How does an antibody grip a surface where charged arginines lie beside small nonpolar patches and exposed backbone? Charges need partners, nonpolar groups need cover, and backbone needs well-aligned hydrogen bonds. This loop-rich site on a carboxypeptidase regulatory-like domain-containing protein poses all three problems.

Target: MLRRALVFRSLSIAISVAAFGCGGAADGPPREPVYGAVTFDGKPLEKGLITFTPANGGELVVSGLILDGQFSLTREEGPGLGPHRVDIWSKQATGRILPNPDDPGNPVPEQKEVIPPQFNINSRLAADVAQGGDNKFDYDLRPAAGTAKKLALKSKR

Starting antibody Fv: VH: QVQLVQSGAEVKKPGASVKVSCKASGYTFTDHMLNWMRQAPGQGLEWMGWIEPLKEYTTYADKFQGRVTFTLDTSISTAYMELSRLRSDDTAVYYCARIQKLTVFAPVPAIWGQGTLVTVSS VL: DVVMTQSPLSLPVTLGQPASISCRSSQSNKNPNVVILYHWYLQKPGQSPQLLIYEVSKRASGVPDRFSGSGSGTDFTLKISRVEAEDVGVYYCMQDYLGVLTFGQGTKLEIK

This is the structural model for those sequences.
């Protein structure tokens, strides 16, 4: 588990839960639908989580599922207007089963985050959400061209 | 108070390796990425890469790929940069730098070690 | 490869006068879904670099308000409204693209 993601989110987070249907659009910031595609190493990201965090001082943080490389948030689920930081996560099973300290009788699959930190805890991914526009955002998760070609290192313990 | 304290100056011959240490204090070591930079005498700053200490992800700049390795010893809050097959143009001051969370977007290198002079000469 | 070009490379300034440093990125902004971040550092004589301006225009903690940053696209400017003796050093712009950091060549500011 990445402590940096938790700390970074804590700095941003104090915050918002979108309450669908309760209080309506009249009581909250205007929201817009967003959708798009996510690829990782040239392939559709089979499953993951995409999070939109306002960059303009807003408090409305929203998330959606990525399935088969696609995500879609309805207007009721979607972010507010303006610039957002985008984080992308995808925990995948390792094949091992671990004890569950919160429920010892029900062990769980070990999962590890496979998305490099420059796309989540240290993200530079963005979405500038427009009112009434086509808010399509596509993300191709690869190392930056020309300088960083591989993300690899043995864990040292 | 957050500090990064680097190892002392080194003199090496071409073809050798050097390992520079960067000891962190004043924060939880695994909470923040470290960047490595260098500065040849009279020249500008050059980025070498970063290490994320919790999962130990590394990224190396293309120029150094295959010659540089970043490692950690979390028990003593220390990062290491090892540069192999040294050449005379590797003579530089080497810096570690910790990110600082200043905005919603990616944090920026803001807290720098004092630098370590590595001299490579025949 | 990204190149950050600073101008001028040498900047002699009379004490109390304004100074301006330009920085230009060779990288076109081809991906609207990635934010490219730009920062300024000051390296005073004999010291490590220190963060001066982050995200184009935001002053780091403790940086006097005589320092200001501006710019958009690929062109950025650092201004000092009145140069003081403590402002002597080398100024670097820096681009952060998906975690890859690129520094400009540096601008050496000196008092005439």
């Amino acid at each position: 588990m990445l402590r940096r993601a938790l700390v970074f989110r804590s700095l941003s987070i104090a915050i918002s839960v979108a309450a669908f249907g309760c209080g309506g659009a009249a009581d909250g910031p205007p929201r817009e639908p967003v959708y798009g595609a996510v690829t990782f190493d040239g392939k559709p990201l089979e499953k993951g989580l995409i999070t939109f965090t306002p960059a303009n001082g807003g408090e409305l943080v929203v998330s959606g599922l990525i399935l088969d490389g696609q995500f879609s948030l309805t207007r009721e689920e979607g972010p507010g207007l303006g610039p957002h930081r985008v984080d992308i996560w995808s925990k995948q099973a390792t094949g091992r089963i671990l004890p569950n300290p919160d429920d010892p009788g029900n062990p769980v699959p070990e999962q590890k985050e496979v998305i490099p930190p420059q796309f989540n805890i240290n993200s530079r991914l963005a979405a500038d959400v427009a009112q009434g526009g086509d808010n399509k955002f596509d993300y191709d998760l690869r190392p930056a061209a020309g300088t960083a070609k591989k993300l690899a290192l043995k864990s040292k313990r | 108070q957050v500090q990064l304290v680097q190892s002392g100056a080194e003199v090496k011959k071409p073809g050798a390796s050097v390992k520079v240490s960067c000891k962190a204090s004043g924060y939880t070591f695994t909470d923040h990425m470290l960047n490595w930079m260098r500065q040849a005498p009279g020249q500008g700053l050059e980025w070498m890469g970063w290490i994320e200490p919790l999962k130990e992800y590394t990224t190396y700049a293309d120029k150094f790929q295959g010659r540089v390795t970043f490692t950690l010893d979390t028990s003593i809050s220390t990062a290491y940069m090892e540069l192999s097959r040294l050449r005379s143009d590797d003579t530089a001051v080497y810096y570690c730098a910790r990110i600082q969370k200043l905005t919603v977007f990616a944090p920026v290198p803001a807290i720098w070690g004092q630098g370590t002079l590595v001299t490579v000469s025949s | 490869d990204v190149v950050m070009t600073q101008s001028p490379l040498s900047l002699p300034v009379t004490l109390g006068q304004p100074a301006s440093i330009s920085c230009r990125s060779s990288q076109s902004n081809k991906n609207p879904n990635v934010v490219i971040l730009y920062h300024w550092y000051l390296q005073k004589p004999g010291q490590s670099p220190q963060l001066l301006i982050y995200e184009v225009s935001k002053r780091a903690s403790g940086v006097p308000d005589r320092f200001s940053g501006s710019g958009s696209g690929t062109d950025f400017t650092l201004k000092i409204s009145r140069v003081e003796a403590e402002d002597v050093g080398v100024y670097y712009c820096m681009q952060d693209y998906l975690g890859v950091l690129t520094f400009g060549q540096g601008t050496k500011l000196e008092i005439k």

All structures and binding effects described here are computed predictions, and none is measured. HC and LC mark the antibody's heavy and light chains, each numbered sequentially; residues without a chain label belong to the target.

At the outset, HC CDR2 lies against P117 and I121, HC CDR3 covers A55 and R85, and the LC engages R124 and A126. Each trial starts from the baseline, the best design so far.

## Trial 1: Proline in HC CDR3

What happens when HC P107->E trades a rigid ring for an acid?

Result: The design is more likely to bind, by the model. Glutamate keeps proline's contact with N122 and adds a salt bridge to R85, a plausible source of the gain. The pose also shifts, bringing HC F105 and LC L37 against R124 in place of HC A106. The substitution enters the baseline.

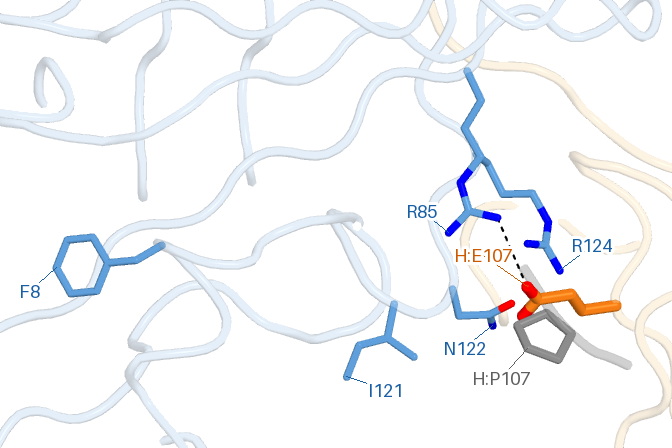
HC P107->E, with the old side chain gray, the new one orange, and target residues including R85, N122 and R124 blue. Dashes in these pictures mark polar contacts in a single prediction; the text counts only contacts that most of the models share.

## Trial 2: Branching in HC CDR1

Does the branched shape introduced by HC M33->I matter?

Result: The predicted likelihood of binding barely moves. Both side chains rest against N122, suggesting that either shape serves, although HC T59 loses touch with T147. The baseline stands.

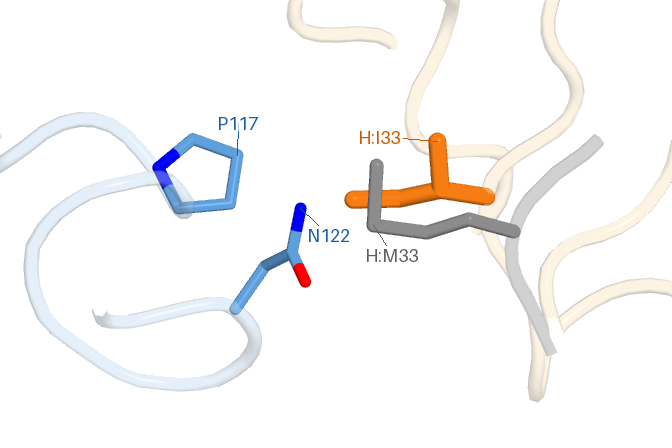
HC M33->I beside P117 and N122.

## Trial 3: A ring on each chain

How does the site take HC V104->W with LC N33->Y?

Result: Binding becomes far less likely, by the model, and the pair is dropped. In the baseline, HC V104 fits against A55 and R85, while LC N33 hydrogen-bonds to the backbone of A126 and D138. Larger rings may crowd these spots, but the variant has no reliable pose to show it.

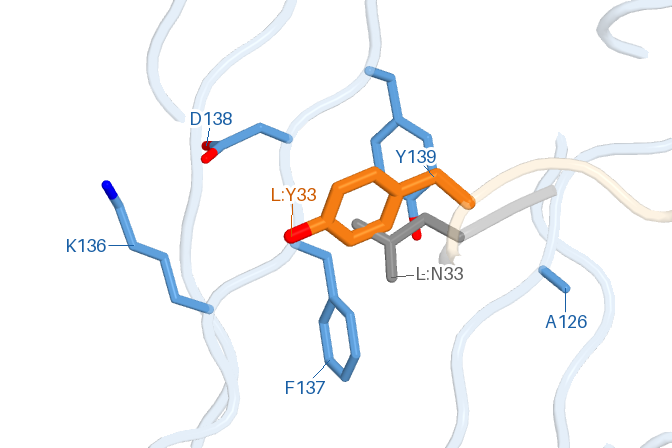
LC N33->Y with A126, D138 and Y139.

## Trial 4: Close chemical relatives

What follows from combining HC K55->R, LC D96->N and LC V100->I?

Result: The model finds this design far less likely to bind, and the baseline stays. Beforehand, HC K55 has no stable contact, LC V100 touches A144, and LC D96 forms a salt bridge with R124. Neutralizing that acid is a reasonable suspect, though three substitutions and an uncertain pose leave the cause open.

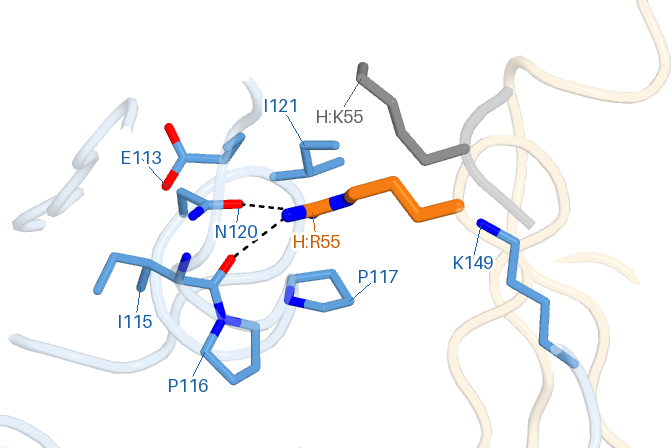
HC K55->R with E113, P117 and I121.

## Trial 5: Leucine in HC CDR2

What does an aromatic ring do in HC L54->Y?

Result: Modelled binding is about as likely as before. Neither side chain settles against the target, which probably explains the indifference. Leucine stays.

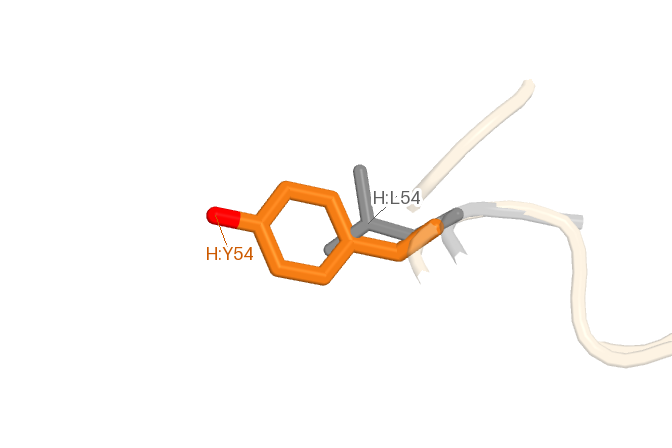
HC L54->Y, with no target residue near enough to draw.

## Trial 6: One ring for another

How does HC Y57->P, in the same loop, fare?

Result: By the model, the chance of binding is essentially unchanged. Tyrosine lies against P117 and L151; proline keeps only P117, which may be enough here. The baseline retains tyrosine.

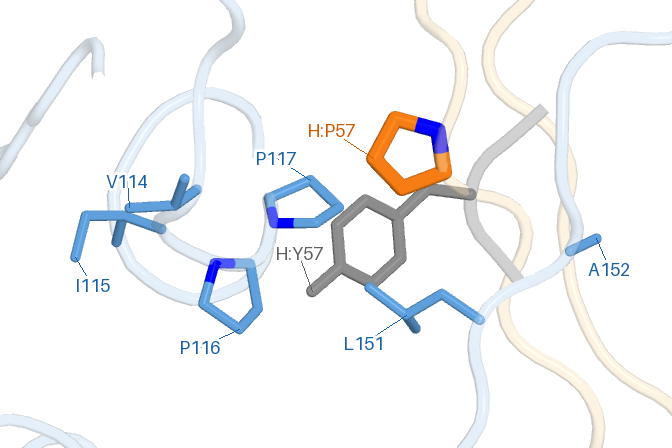
HC Y57->P with P117 and L151.

## Trial 7: Polarity in HC CDR2

What if HC E52->Q removes a charge while HC T58->I removes a hydroxyl?

Result: Together they make binding more likely in the model, and both are kept. HC Q52 sits against P117, whereas glutamate meets I121. HC position 58 only grazes the target before and after. Elsewhere, HC E107 gains a hydrogen bond to N122 and LC L98 reaches F119. A neutral amide may suit the nonpolar patch better, but neither substitution is tested alone.

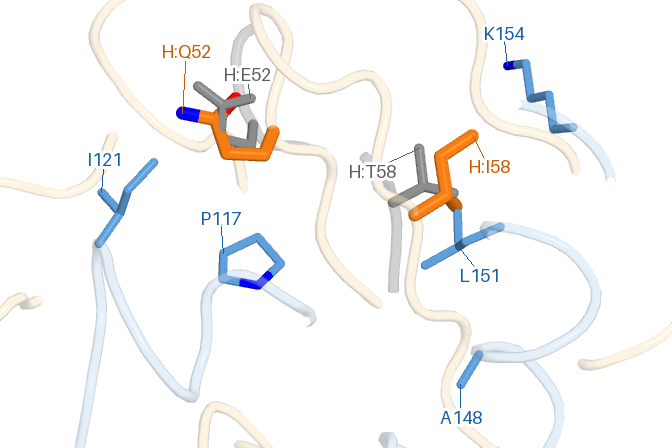
HC E52->Q and HC T58->I with P117, I121 and L151.

## Trial 8: Redistributing aromatics

What comes of HC Y57->S, HC V104->W and HC F105->Y together?

Result: The predicted likelihood of binding falls steeply, so none is kept. Serine gives up tyrosine's hydrogen bond to the E113 backbone and its close fit on P116 and P117. HC Y105 merely brushes a surface that phenylalanine covers, including R85 and R124. HC W104 preserves valine's contacts, so the visible losses lie at the other two positions, though its bulk could contribute.

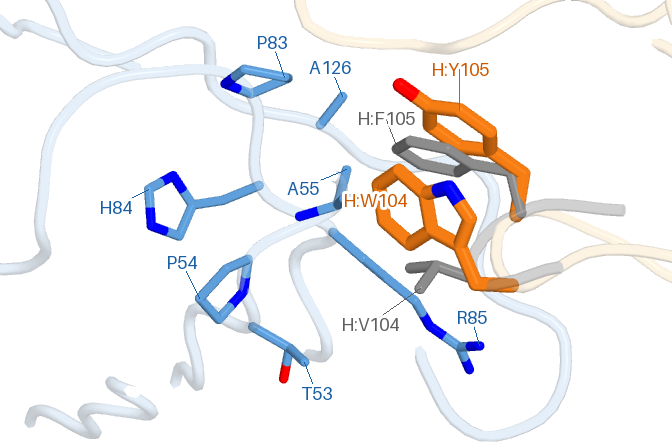
HC V104->W and HC F105->Y with A55, R85 and A126.

## Trial 9: Larger side chains in three loops

How do HC T59->H, HC V104->Y and LC N33->M act in combination?

Result: This variant is far less likely to bind, by the model, and is set aside. HC T59 only skims T147 in the baseline, whereas HC V104 and LC N33 hydrogen-bond through their backbones to R85 and A126, respectively. Disturbing those two may be costly, but no dependable pose emerges to confirm it.

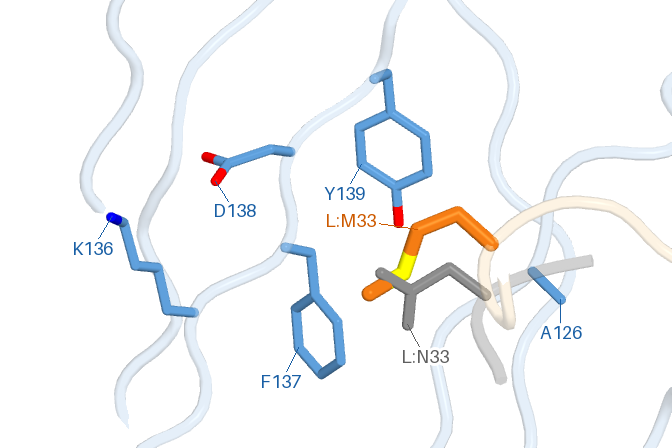
LC N33->M with A126, D138 and Y139.

## Trial 10: Lysine in HC CDR2

What happens when HC K55->M keeps a long side chain but removes its charge?

Result: The model favors binding more, and methionine joins the baseline. Lysine touches I121; methionine lies across E113, P117 and I121, probably because an uncharged chain is easier to bury on this patch. HC Q52 also gains a hydrogen bond to N122, and HC E56 meets L153.

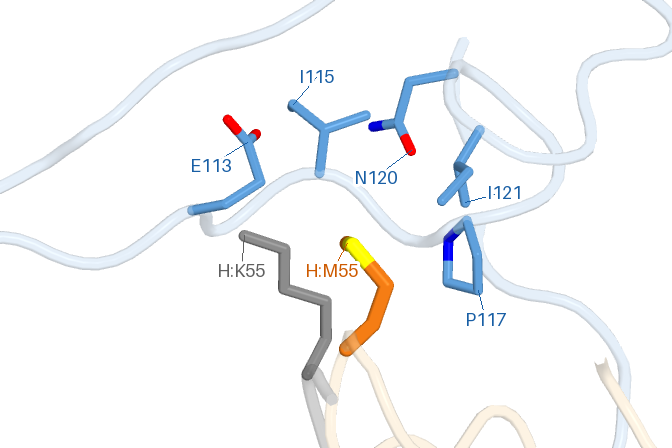
HC K55->M with E113, P117 and I121.

## Trial 11: An alanine and an aspartate

Does pairing HC L54->A with LC N31->D make a difference?

Result: Binding is predicted to be about equally likely, so the baseline holds. HC position 54 makes only glancing contact either way, and LC position 31 makes no lasting one. A new contact between HC M55 and N120 brings no evident benefit.

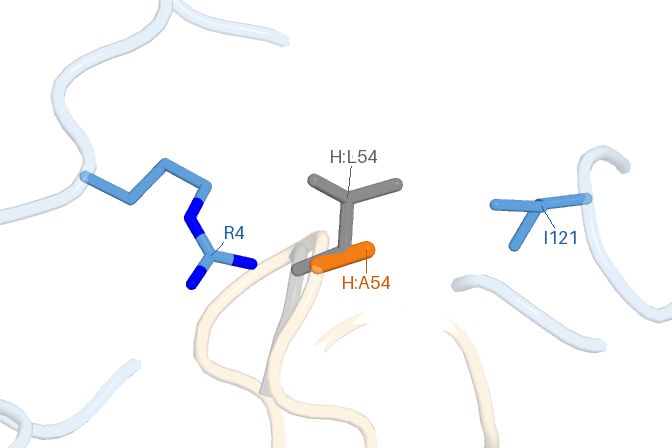
HC L54->A with R4 and I121.

## Trial 12: Rearranging polar groups

Where do HC Y57->F, HC I58->N and LC N33->H lead?

Result: The modelled chance of binding stays roughly level, and none is adopted. Phenylalanine extends tyrosine's proline contacts to V114, I115 and A148, while HC position 58 remains peripheral. Histidine keeps the backbone bond to A126, loses the bond to D138 and adds contact with F137. Gains and losses may cancel.

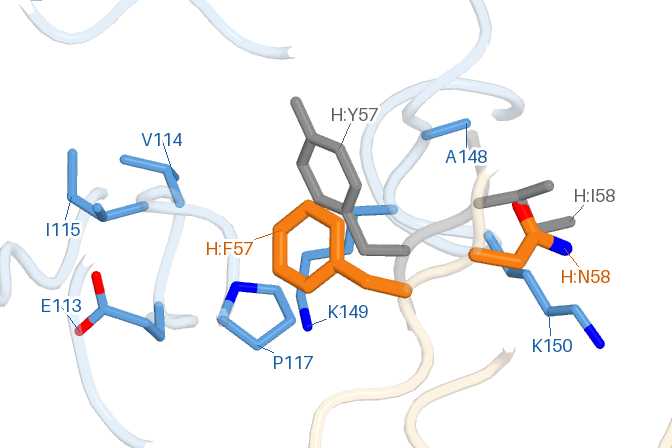
HC Y57->F and HC I58->N with V114, I115, P117 and A148.

## Trial 13: Across the HC loops

What is the joint effect of HC T30->I, HC W50->M and HC Q100->E?

Result: Binding is more likely, by the model, and all three carry forward. The contacts do not readily explain why. HC positions 30 and 100 have no steady partner before or after, and methionine barely reaches P117, which tryptophan covers. HC Y60 gains contact with K149, but HC F105 leaves A55 and HC E107 loses its salt bridge to R85.

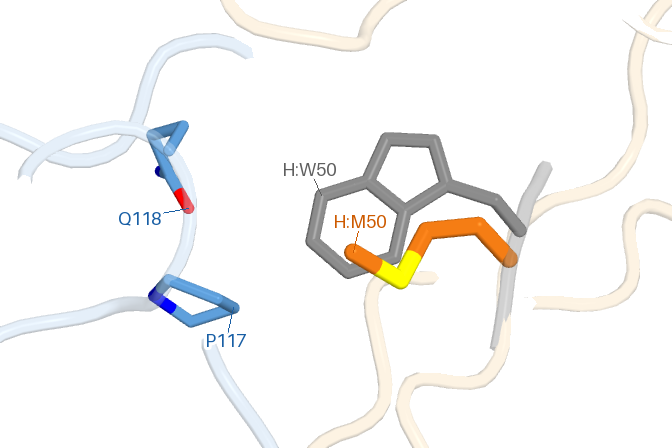
HC W50->M with P117 and Q118.

## Trial 14: Adjacent aspartates

How does the target respond to HC E56->D with HC Y57->D?

Result: The pair lowers the predicted likelihood of binding and is not kept. HC D56 loses glutamate's backbone bond to L151 and contact with L153. HC D57 keeps P117 but gives up P116 and A148. The backbone bond between HC I58 and K149 also goes, suggesting that these short acids loosen the loop's pairing with the target's C-terminal stretch.

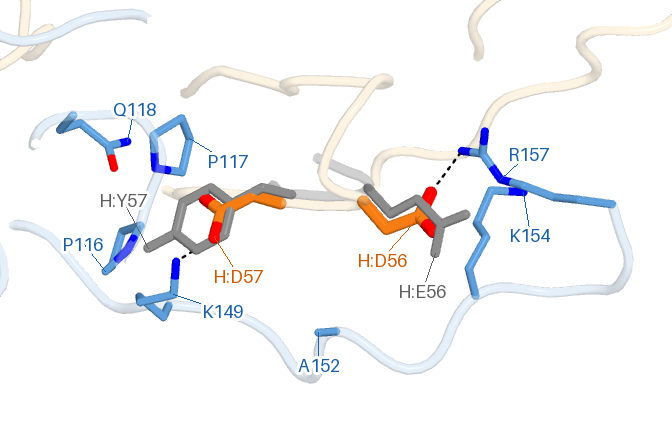
HC E56->D and HC Y57->D with P116, P117 and K149.

## Trial 15: Amide to acid

What does HC Q52->D do on its own?

Result: The model rates this design less likely to bind, so glutamine stays. Glutamine touches P117 and hydrogen-bonds to N122; aspartate holds neither, perhaps because it is shorter, charged or both. The pose shifts, and HC contacts with E113, P116 and K149 are lost.

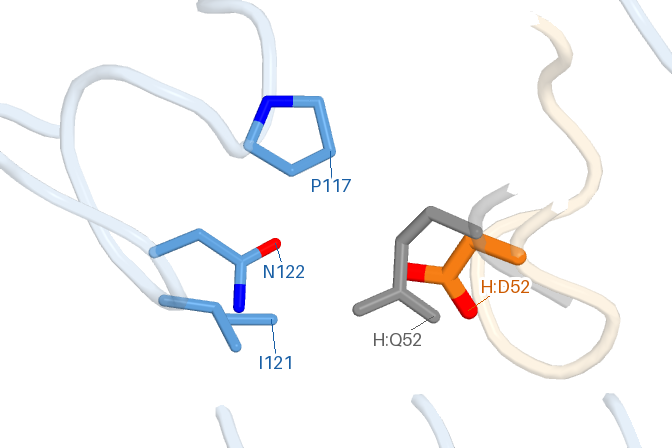
HC Q52->D with P117, I121 and N122.

## What does this target want?

The best design comes from trial 13 and is far more likely to bind than the start, by the model, with a confidently predicted interface. It carries HC T30->I, HC W50->M, HC E52->Q, HC K55->M, HC T58->I, HC Q100->E and HC P107->E.

Final design: VH: QVQLVQSGAEVKKPGASVKVSCKASGYTFIDHMLNWMRQAPGQGLEWMGMIQPLMEYITYADKFQGRVTFTLDTSISTAYMELSRLRSDDTAVYYCARIEKLTVFAEVPAIWGQGTLVTVSS VL: DVVMTQSPLSLPVTLGQPASISCRSSQSNKNPNVVILYHWYLQKPGQSPQLLIYEVSKRASGVPDRFSGSGSGTDFTLKISRVEAEDVGVYYCMQDYLGVLTFGQGTKLEIK

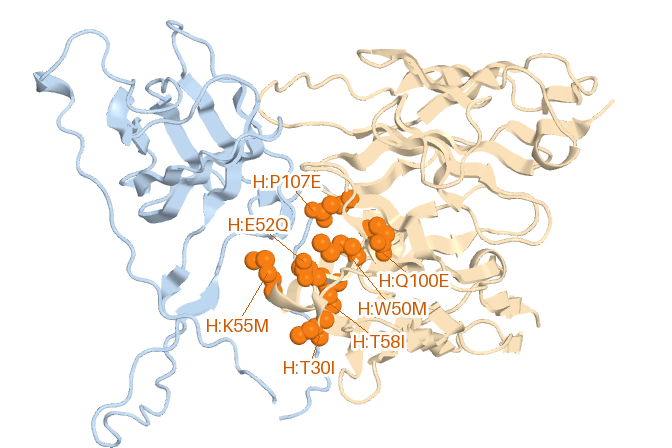
The final complex, with the target pale blue, the binder pale orange, and side chains that differ from the start as orange spheres.

Around P117, I121 and N122, the predictions favor uncharged side chains with reach: glutamine at HC 52 and methionine at HC 55. They also favor glutamate over proline at HC 107, where it ends up hydrogen-bonding to N122. HC E56, HC I58 and framework residue HC L72 pair with the backbone of the target's C-terminal stretch, while HC 57 accommodates tyrosine, proline or phenylalanine against P117.

Near the arginines, the predictions favor retaining compact HC V104 at R85, aromatic HC F105 across R85 and R124, and acidic LC D96 opposite R124, along with the backbone bond from LC 33 to A126. They disfavor aspartate at HC 52, or at HC 56 and 57 together. Large aromatics at HC 104 and loss of the LC D96 charge also look best avoided, although both appear only alongside other substitutions.